Designing a minibinder against L-2-amino-thiazoline-4-carboxylic acid hydrolase

The chosen site on this bacterial enzyme, L-2-amino-thiazoline-4-carboxylic acid hydrolase, mixes nonpolar side chains with polar and charged ones across a mostly helical surface. A binder has to cover the former without stripping water from the latter and leaving them unpaired. The structures here are predictions, and every outcome is computed from them rather than measured.

Target sequence: MRCGCFQGERLTTDAGTKSLKGLKKTLFTLPARMVFEMKILACTDDRLDIDFHYCPLVAAWQSQGATNERIAELCDIAMQGDRGIARSFGCKLELGETIANGYDKCEIRFKRLE

Starting design, 71 residues: PSEKEKTRKRMLMAMIMFAKERAGDKADEIIKLLKKGDKKSYKKAVKILKEYVPGMLAAVADPFLMLVENQ

In silico complex, binder last:
């Protein structure tokens, strides 16, 4: 699914910039932080580091009876949109630990490319 | 309330707030549909909302429909 690239273009237009501060302001707003229980660890021009302590995607897939293996697969597919957003801002999205893989949090890392 | 119901309520509230923040002229329509609360109205609201909400935030809408589909 290529929806992330389209959404990324909308985000850069709304922010008026490709800065990671702009991305944080437009994508990681208060409602998003509430839903995913986000903790912003760093936000500079070169990196945006966020931990998510709750994942509604995993919770919904679990409620439908999906196996742990299926949930990990679905999570990876869902993250393709976020990878597209990162590319639109000139960044690479790197994932650390994830709730979908059985950890306590999702480690979301945007890193400036050039 | 159950964890499933807590999750559904969080997603619903987030979609209302996202609509107010991002959907401009369409916000009232989305919110009216979300408040009506039947499956058809939720699907319509989500379809409209996805045109305005960033990709990660749109990822809330699909899990919400999955929870609603299962009652």

Each mutant is built from and compared with the reference, the best design so far, which at first is the starting design.

1. The mutant changes E to K at position 3 and R to E at position 10, both in helix 1. E3 has no steady contact, while binder R10 forms a salt bridge with target E37. Predicted binding is weaker, and the complex cannot be placed reliably. Charge repulsion from E37 is a plausible cause, though the two changes are not separated.

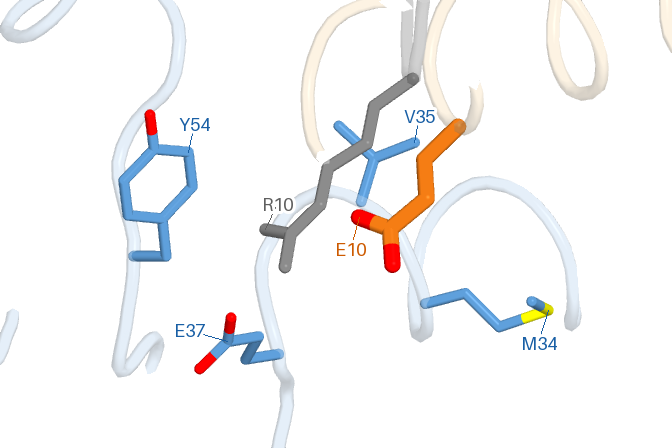
R to E at position 10 near target M34, V35, E37 and Y54, with the old side chain gray, the new one orange and the target's residues blue. Dashes in these pictures mark polar contacts in a single prediction; a bond that most other predictions lack is treated as absent in the text.

2. R to K at position 22 in helix 1 accompanies E to D at position 51 in helix 3. R22 pairs with target D14, and E51 has a backbone hydrogen bond with target R10. Predicted binding is about the same, so the reference stays. K22 bonds to the backbone of target T26 and D51 has no steady partner, suggesting that neither original contact is essential.

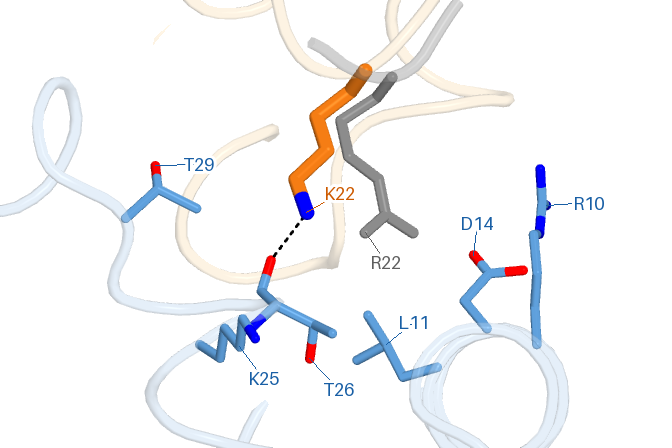
R to K at position 22, with target L11, D14 and T26.

3. The change is P to E at position 54, a loop residue resting against target L11 and L27. The mutant comes out level in the prediction and is not kept. E54 lies against target Q7 instead, so this loop apparently tolerates a polar side chain.

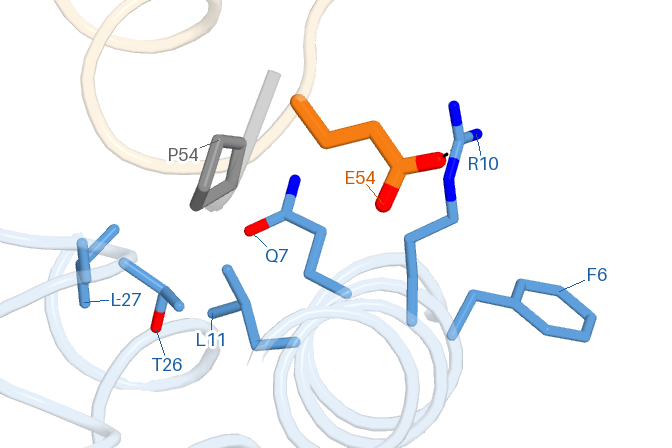
P to E at position 54, with target Q7, L11 and L27.

4. F to S at position 18 replaces a helix 1 ring that covers target P31 and A32. Predicted binding is essentially unchanged, and F18 stays. S18 only grazes P31. Packing gained elsewhere, including binder V60 against target V35, may offset the loss.

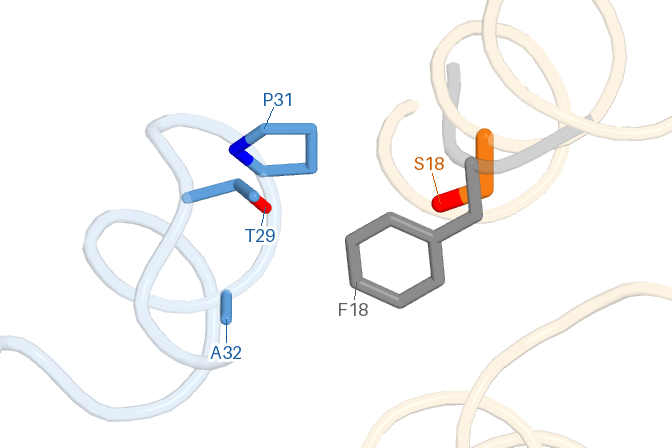
F to S at position 18, with target T29, P31 and A32.

5. R to M at position 22 removes the charge that pairs with target D14. The mutant is expected to bind about as well as the reference, which is retained. M22 just brushes target T26 and L27. The salt bridge again seems to add little, perhaps because water competes for both charges.

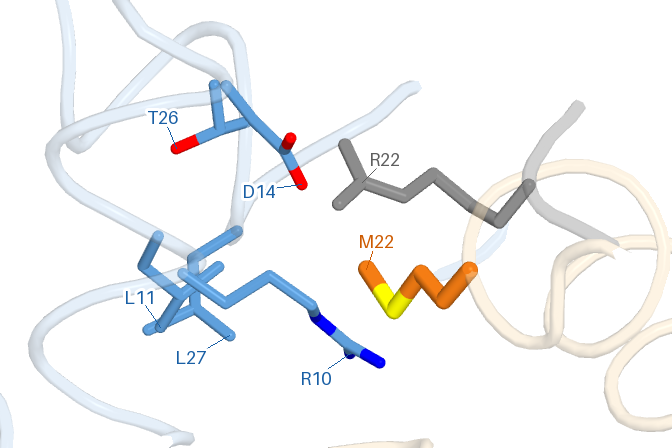
R to M at position 22, with target D14, T26 and L27.

6. This mutant combines R to S at position 10 with E to W at position 21. Binder R10 pairs with target E37, while E21, also in helix 1, hydrogen-bonds to target T29 and lies against P31. It comes out behind in the prediction, with no dependable binding arrangement. Either lost polar contact, or the bulk of tryptophan, could be responsible.

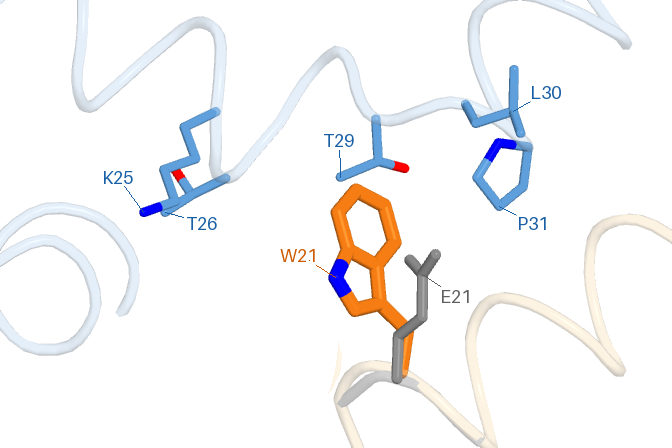
E to W at position 21, laid onto the earlier design's pose, with target T26, T29 and P31.

7. The change is T to I at position 7, where the helix 1 threonine hydrogen-bonds to target Y54. Predicted binding is much stronger, and the mutant becomes the reference. I7 settles against target A59 and A60, whose small methyl groups probably leave room for a larger nonpolar partner. Along the same helix, binder R10 gains a bond to the target V35 backbone, M11 reaches target A60 and F18 reaches V35. R22 gives up its salt bridge.

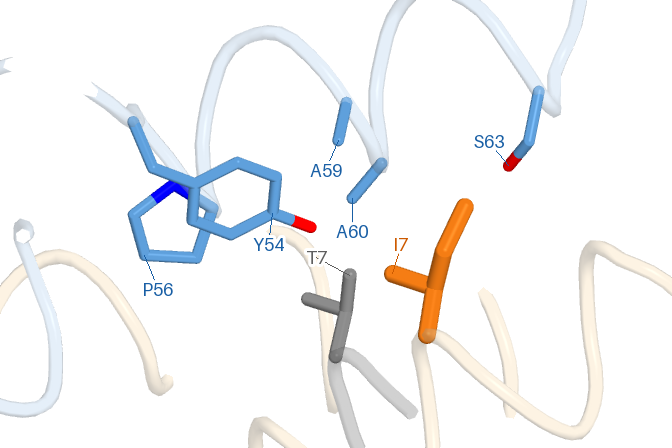
T to I at position 7, with target Y54, A59 and A60.

8. E to K at position 21 comes with G to N at loop position 55. E21 contacts target T29 and P31, and G55 makes a backbone hydrogen bond with target Q7. The mutant is expected to be a much weaker binder, and its placement is uncertain. The loop may need the backbone freedom of glycine, or lysine may suit T29 poorly.

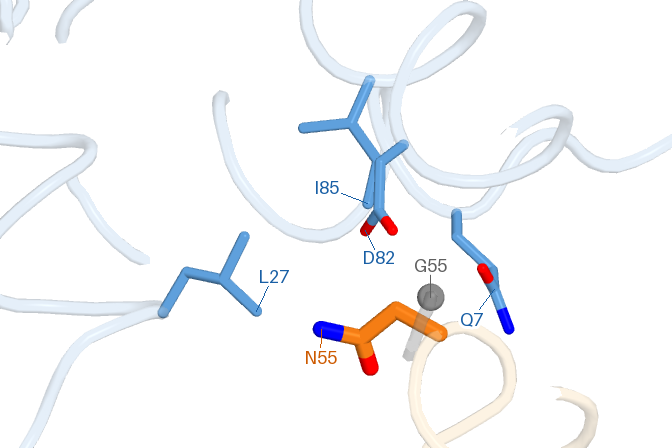
G to N at position 55, laid onto the earlier design's pose, with target Q7, L27 and D82.

9. L to K at position 67 alters a helix 4 residue lying against target A60 and Q64. Predicted binding is weaker. K67 holds no steady contact, and binder M11 also loses A60. A charged side chain probably prefers water to this partly nonpolar surface.

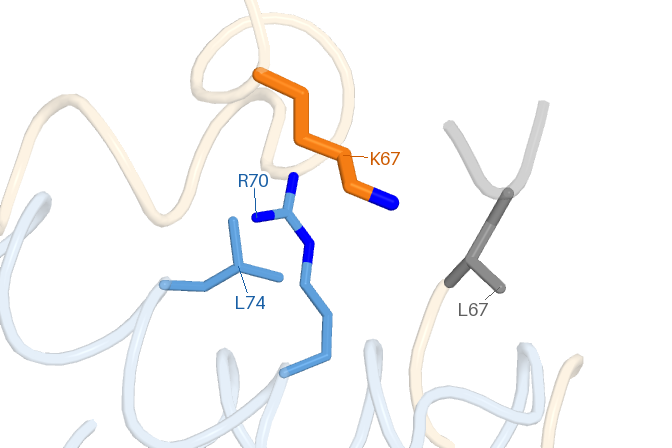
L to K at position 67, with the old binder laid onto the new pose and target R70 and L74 drawn.

10. The change is P to L at position 54, where the proline now touches target Q7, L11 and L27. The mutant comes out behind in the prediction. L54 meets target I85 instead, while binder F18 loses target V35 and R22 loses its bonds to the T26 and L27 backbone. Since glutamate was tolerated in an earlier background, the cause may be leucine shifting the fit, more than the absence of proline.

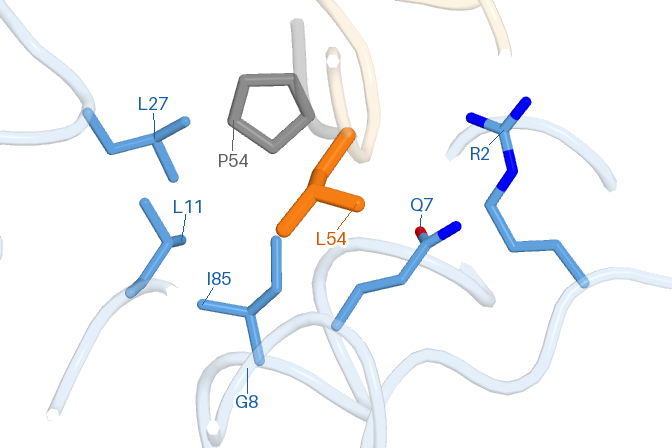
P to L at position 54, with target Q7, L11, L27 and I85.

11. R to L at position 22 is paired with L to P at position 57. R22 bonds to the backbone of target T26 and L27, and binder L57, in helix 4, sits against target L27, A32 and F36. Predicted binding is far weaker, with no trustworthy model of the complex. Proline can disrupt a helix and is the likelier culprit, given the earlier tolerance at position 22, but it is not tested alone.

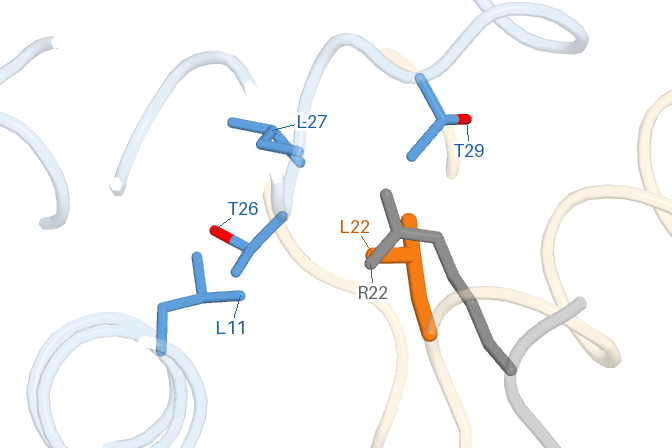
R to L at position 22, with target L11, T26, L27 and T29.

12. The mutant changes F to L at position 18 and R to G at position 22. F18 covers target P31, A32 and V35, and R22 holds the target backbone at T26 and L27. It comes out far behind in the prediction, and no reliable arrangement emerges. Both positions accepted other changes before, so glycine may destabilize helix 1, or these contacts may matter more with I7 present.

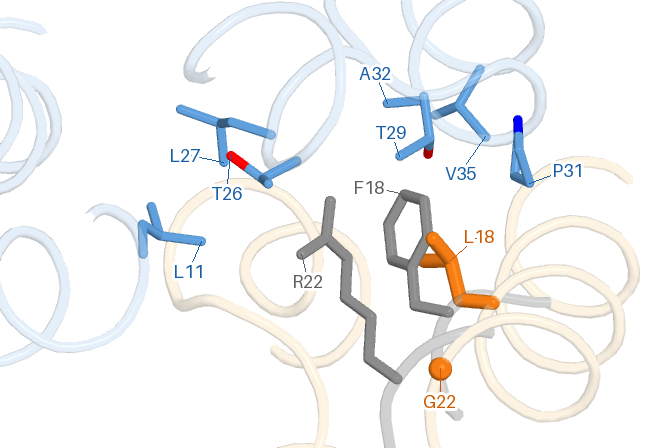
F to L at position 18 and R to G at position 22, with target T26, L27, P31, A32 and V35.

13. R to Y at position 10 joins L to H at position 57. Binder R10 engages target E37, Y54 and the V35 backbone, while binder L57 touches target L27, A32 and F36. The mutant is expected to be a weaker binder. Y10 keeps the backbone bond and adds packing but cannot form the salt bridge. H57 bonds to the L27 backbone but loses F36. Either loss could outweigh the new contacts.

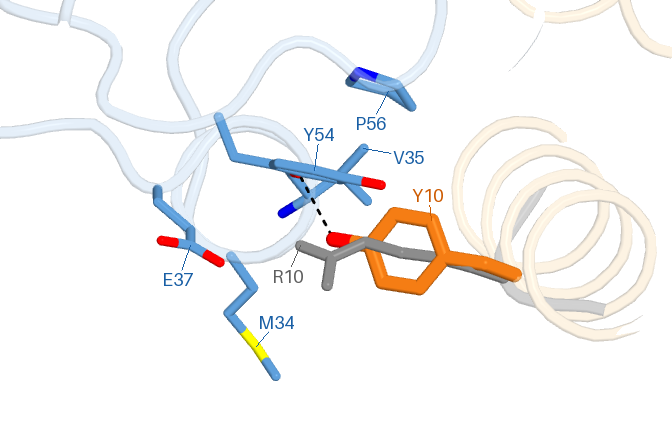
R to Y at position 10, with target V35, E37, Y54 and P56.

14. The change is K to S at position 4, where the helix 1 lysine leans on target S63. Predicted binding is stronger, making this the new reference. S4 makes only glancing contact with target S63 and Q64, and binder M66 gains target A60 as P63 loses it. These contacts do not clearly explain the gain.

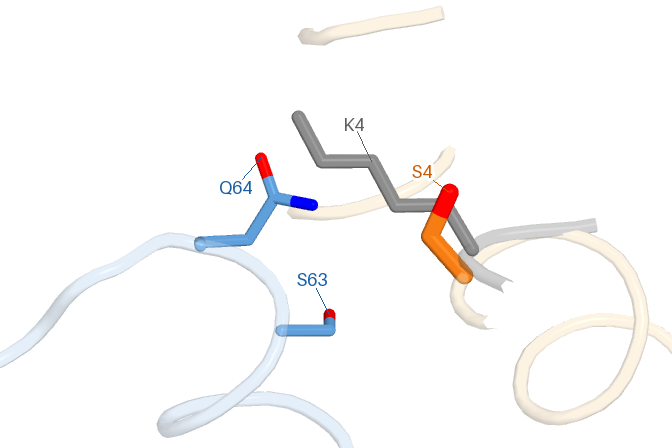
K to S at position 4, with target S63 and Q64.

15. M to L at position 11 is combined with E to D at position 51. M11 lies against target P56 and A60, and E51 scarcely reaches target R10. The mutant comes out ahead in the prediction, and both changes carry forward. Binder L11 keeps P56, binder P63 regains A60, and D51 remains marginal. Leucine may fit with less loss of flexibility than methionine, though neither change is isolated.

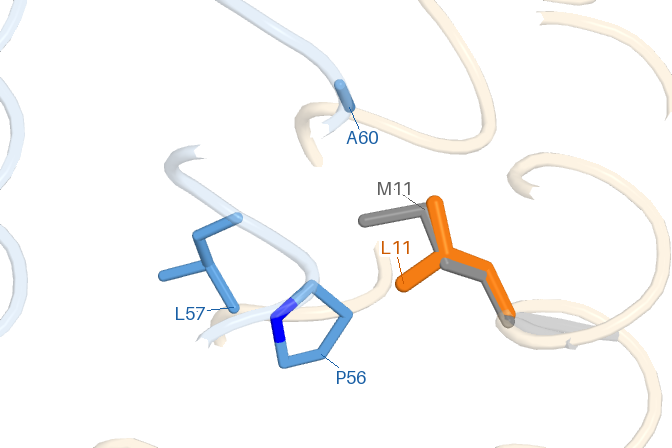
M to L at position 11, with target P56, L57 and A60.

16. The mutant changes R to K at position 10 and P to H at position 63. Binder R10 engages target E37, Y54 and the backbone of M34 and V35, while P63, in helix 4, rests on target L57 and A60. Predicted binding is much weaker. H63 keeps its packing and adds a hydrogen bond to target W61, but K10 only skims Y54. Charge alone probably cannot replace arginine's several hydrogen-bond donors, although H63 may share the blame.

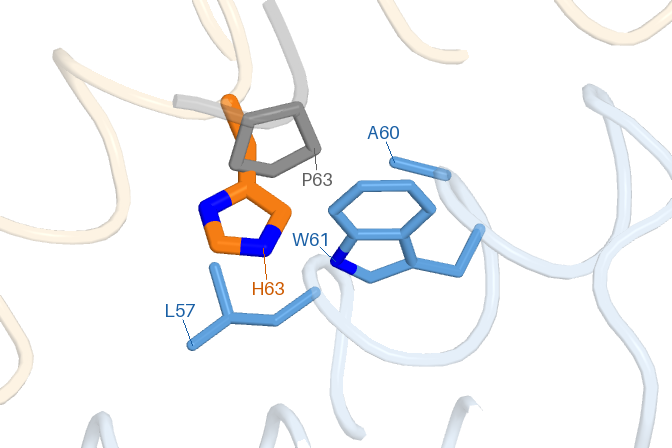
P to H at position 63, with target L57, A60 and W61.

17. M to I at position 56 comes with P to V at position 63, both in helix 4. M56 contacts target F36, F52, L57 and M79 and has a backbone bond with D82, while P63 rests on target L57 and A60. The mutant is expected to be a stronger binder and becomes the reference. I56 trades F52 for A78, and V63 trades A60 for W61. Branched nonpolar side chains may fit these surfaces better, but the credit cannot be divided.

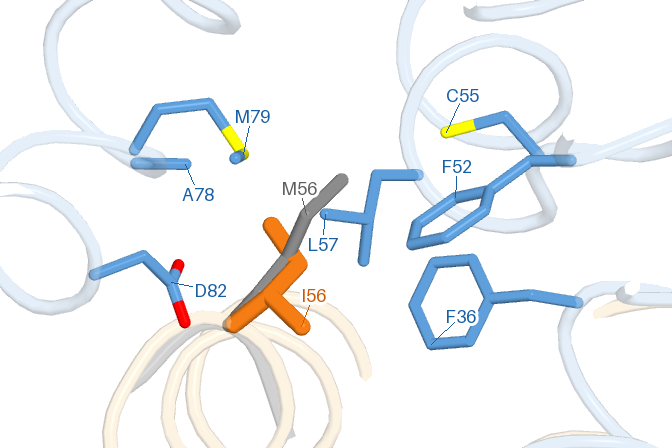
M to I at position 56, with target F36, F52, L57, A78, M79 and D82.

This last mutant is the best overall, carrying S4, I7, L11, D51, I56 and V63. Its predicted binding is much stronger than that of the starting design, and its interface is modelled with confidence.

Final design: PSESEKIRKRLLMAMIMFAKERAGDKADEIIKLLKKGDKKSYKKAVKILKDYVPGILAAVADVFLMLVENQ

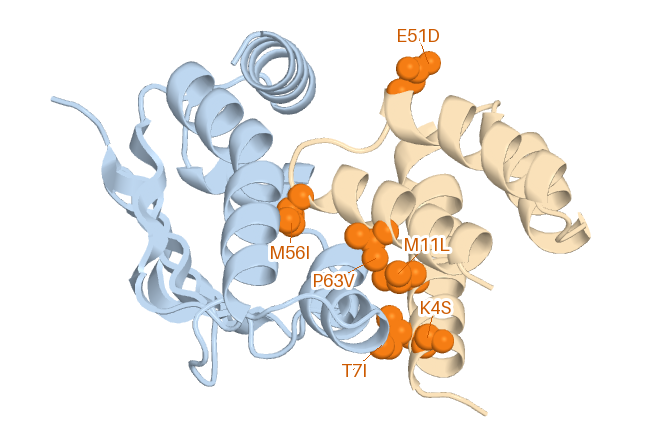
The whole final complex, with the target pale blue, the binder pale orange and the side chains that differ from the start as orange spheres.

The predictions favor an interface carried by helices 1 and 4. On helix 1, the clearest preference is isoleucine at position 7 against target A59 and A60, with a small residue at 4 and nonpolar ones at 11 and 18. Arginine at 10, which reaches target E37 and the nearby backbone, is worth keeping: every mutant replacing it is predicted to be weaker, though each carries a second change. On helix 4, the favored design has aliphatic side chains at 56, 57, 60, 63 and 67, covering target L27, F36, L57, A60, W61 and M79.

The predictions argue against lysine at 67 and leucine at 54. Paired changes also advise caution with proline at 57, glycine at 22, and replacing E21 or G55. The salt bridge to target D14 appears dispensable.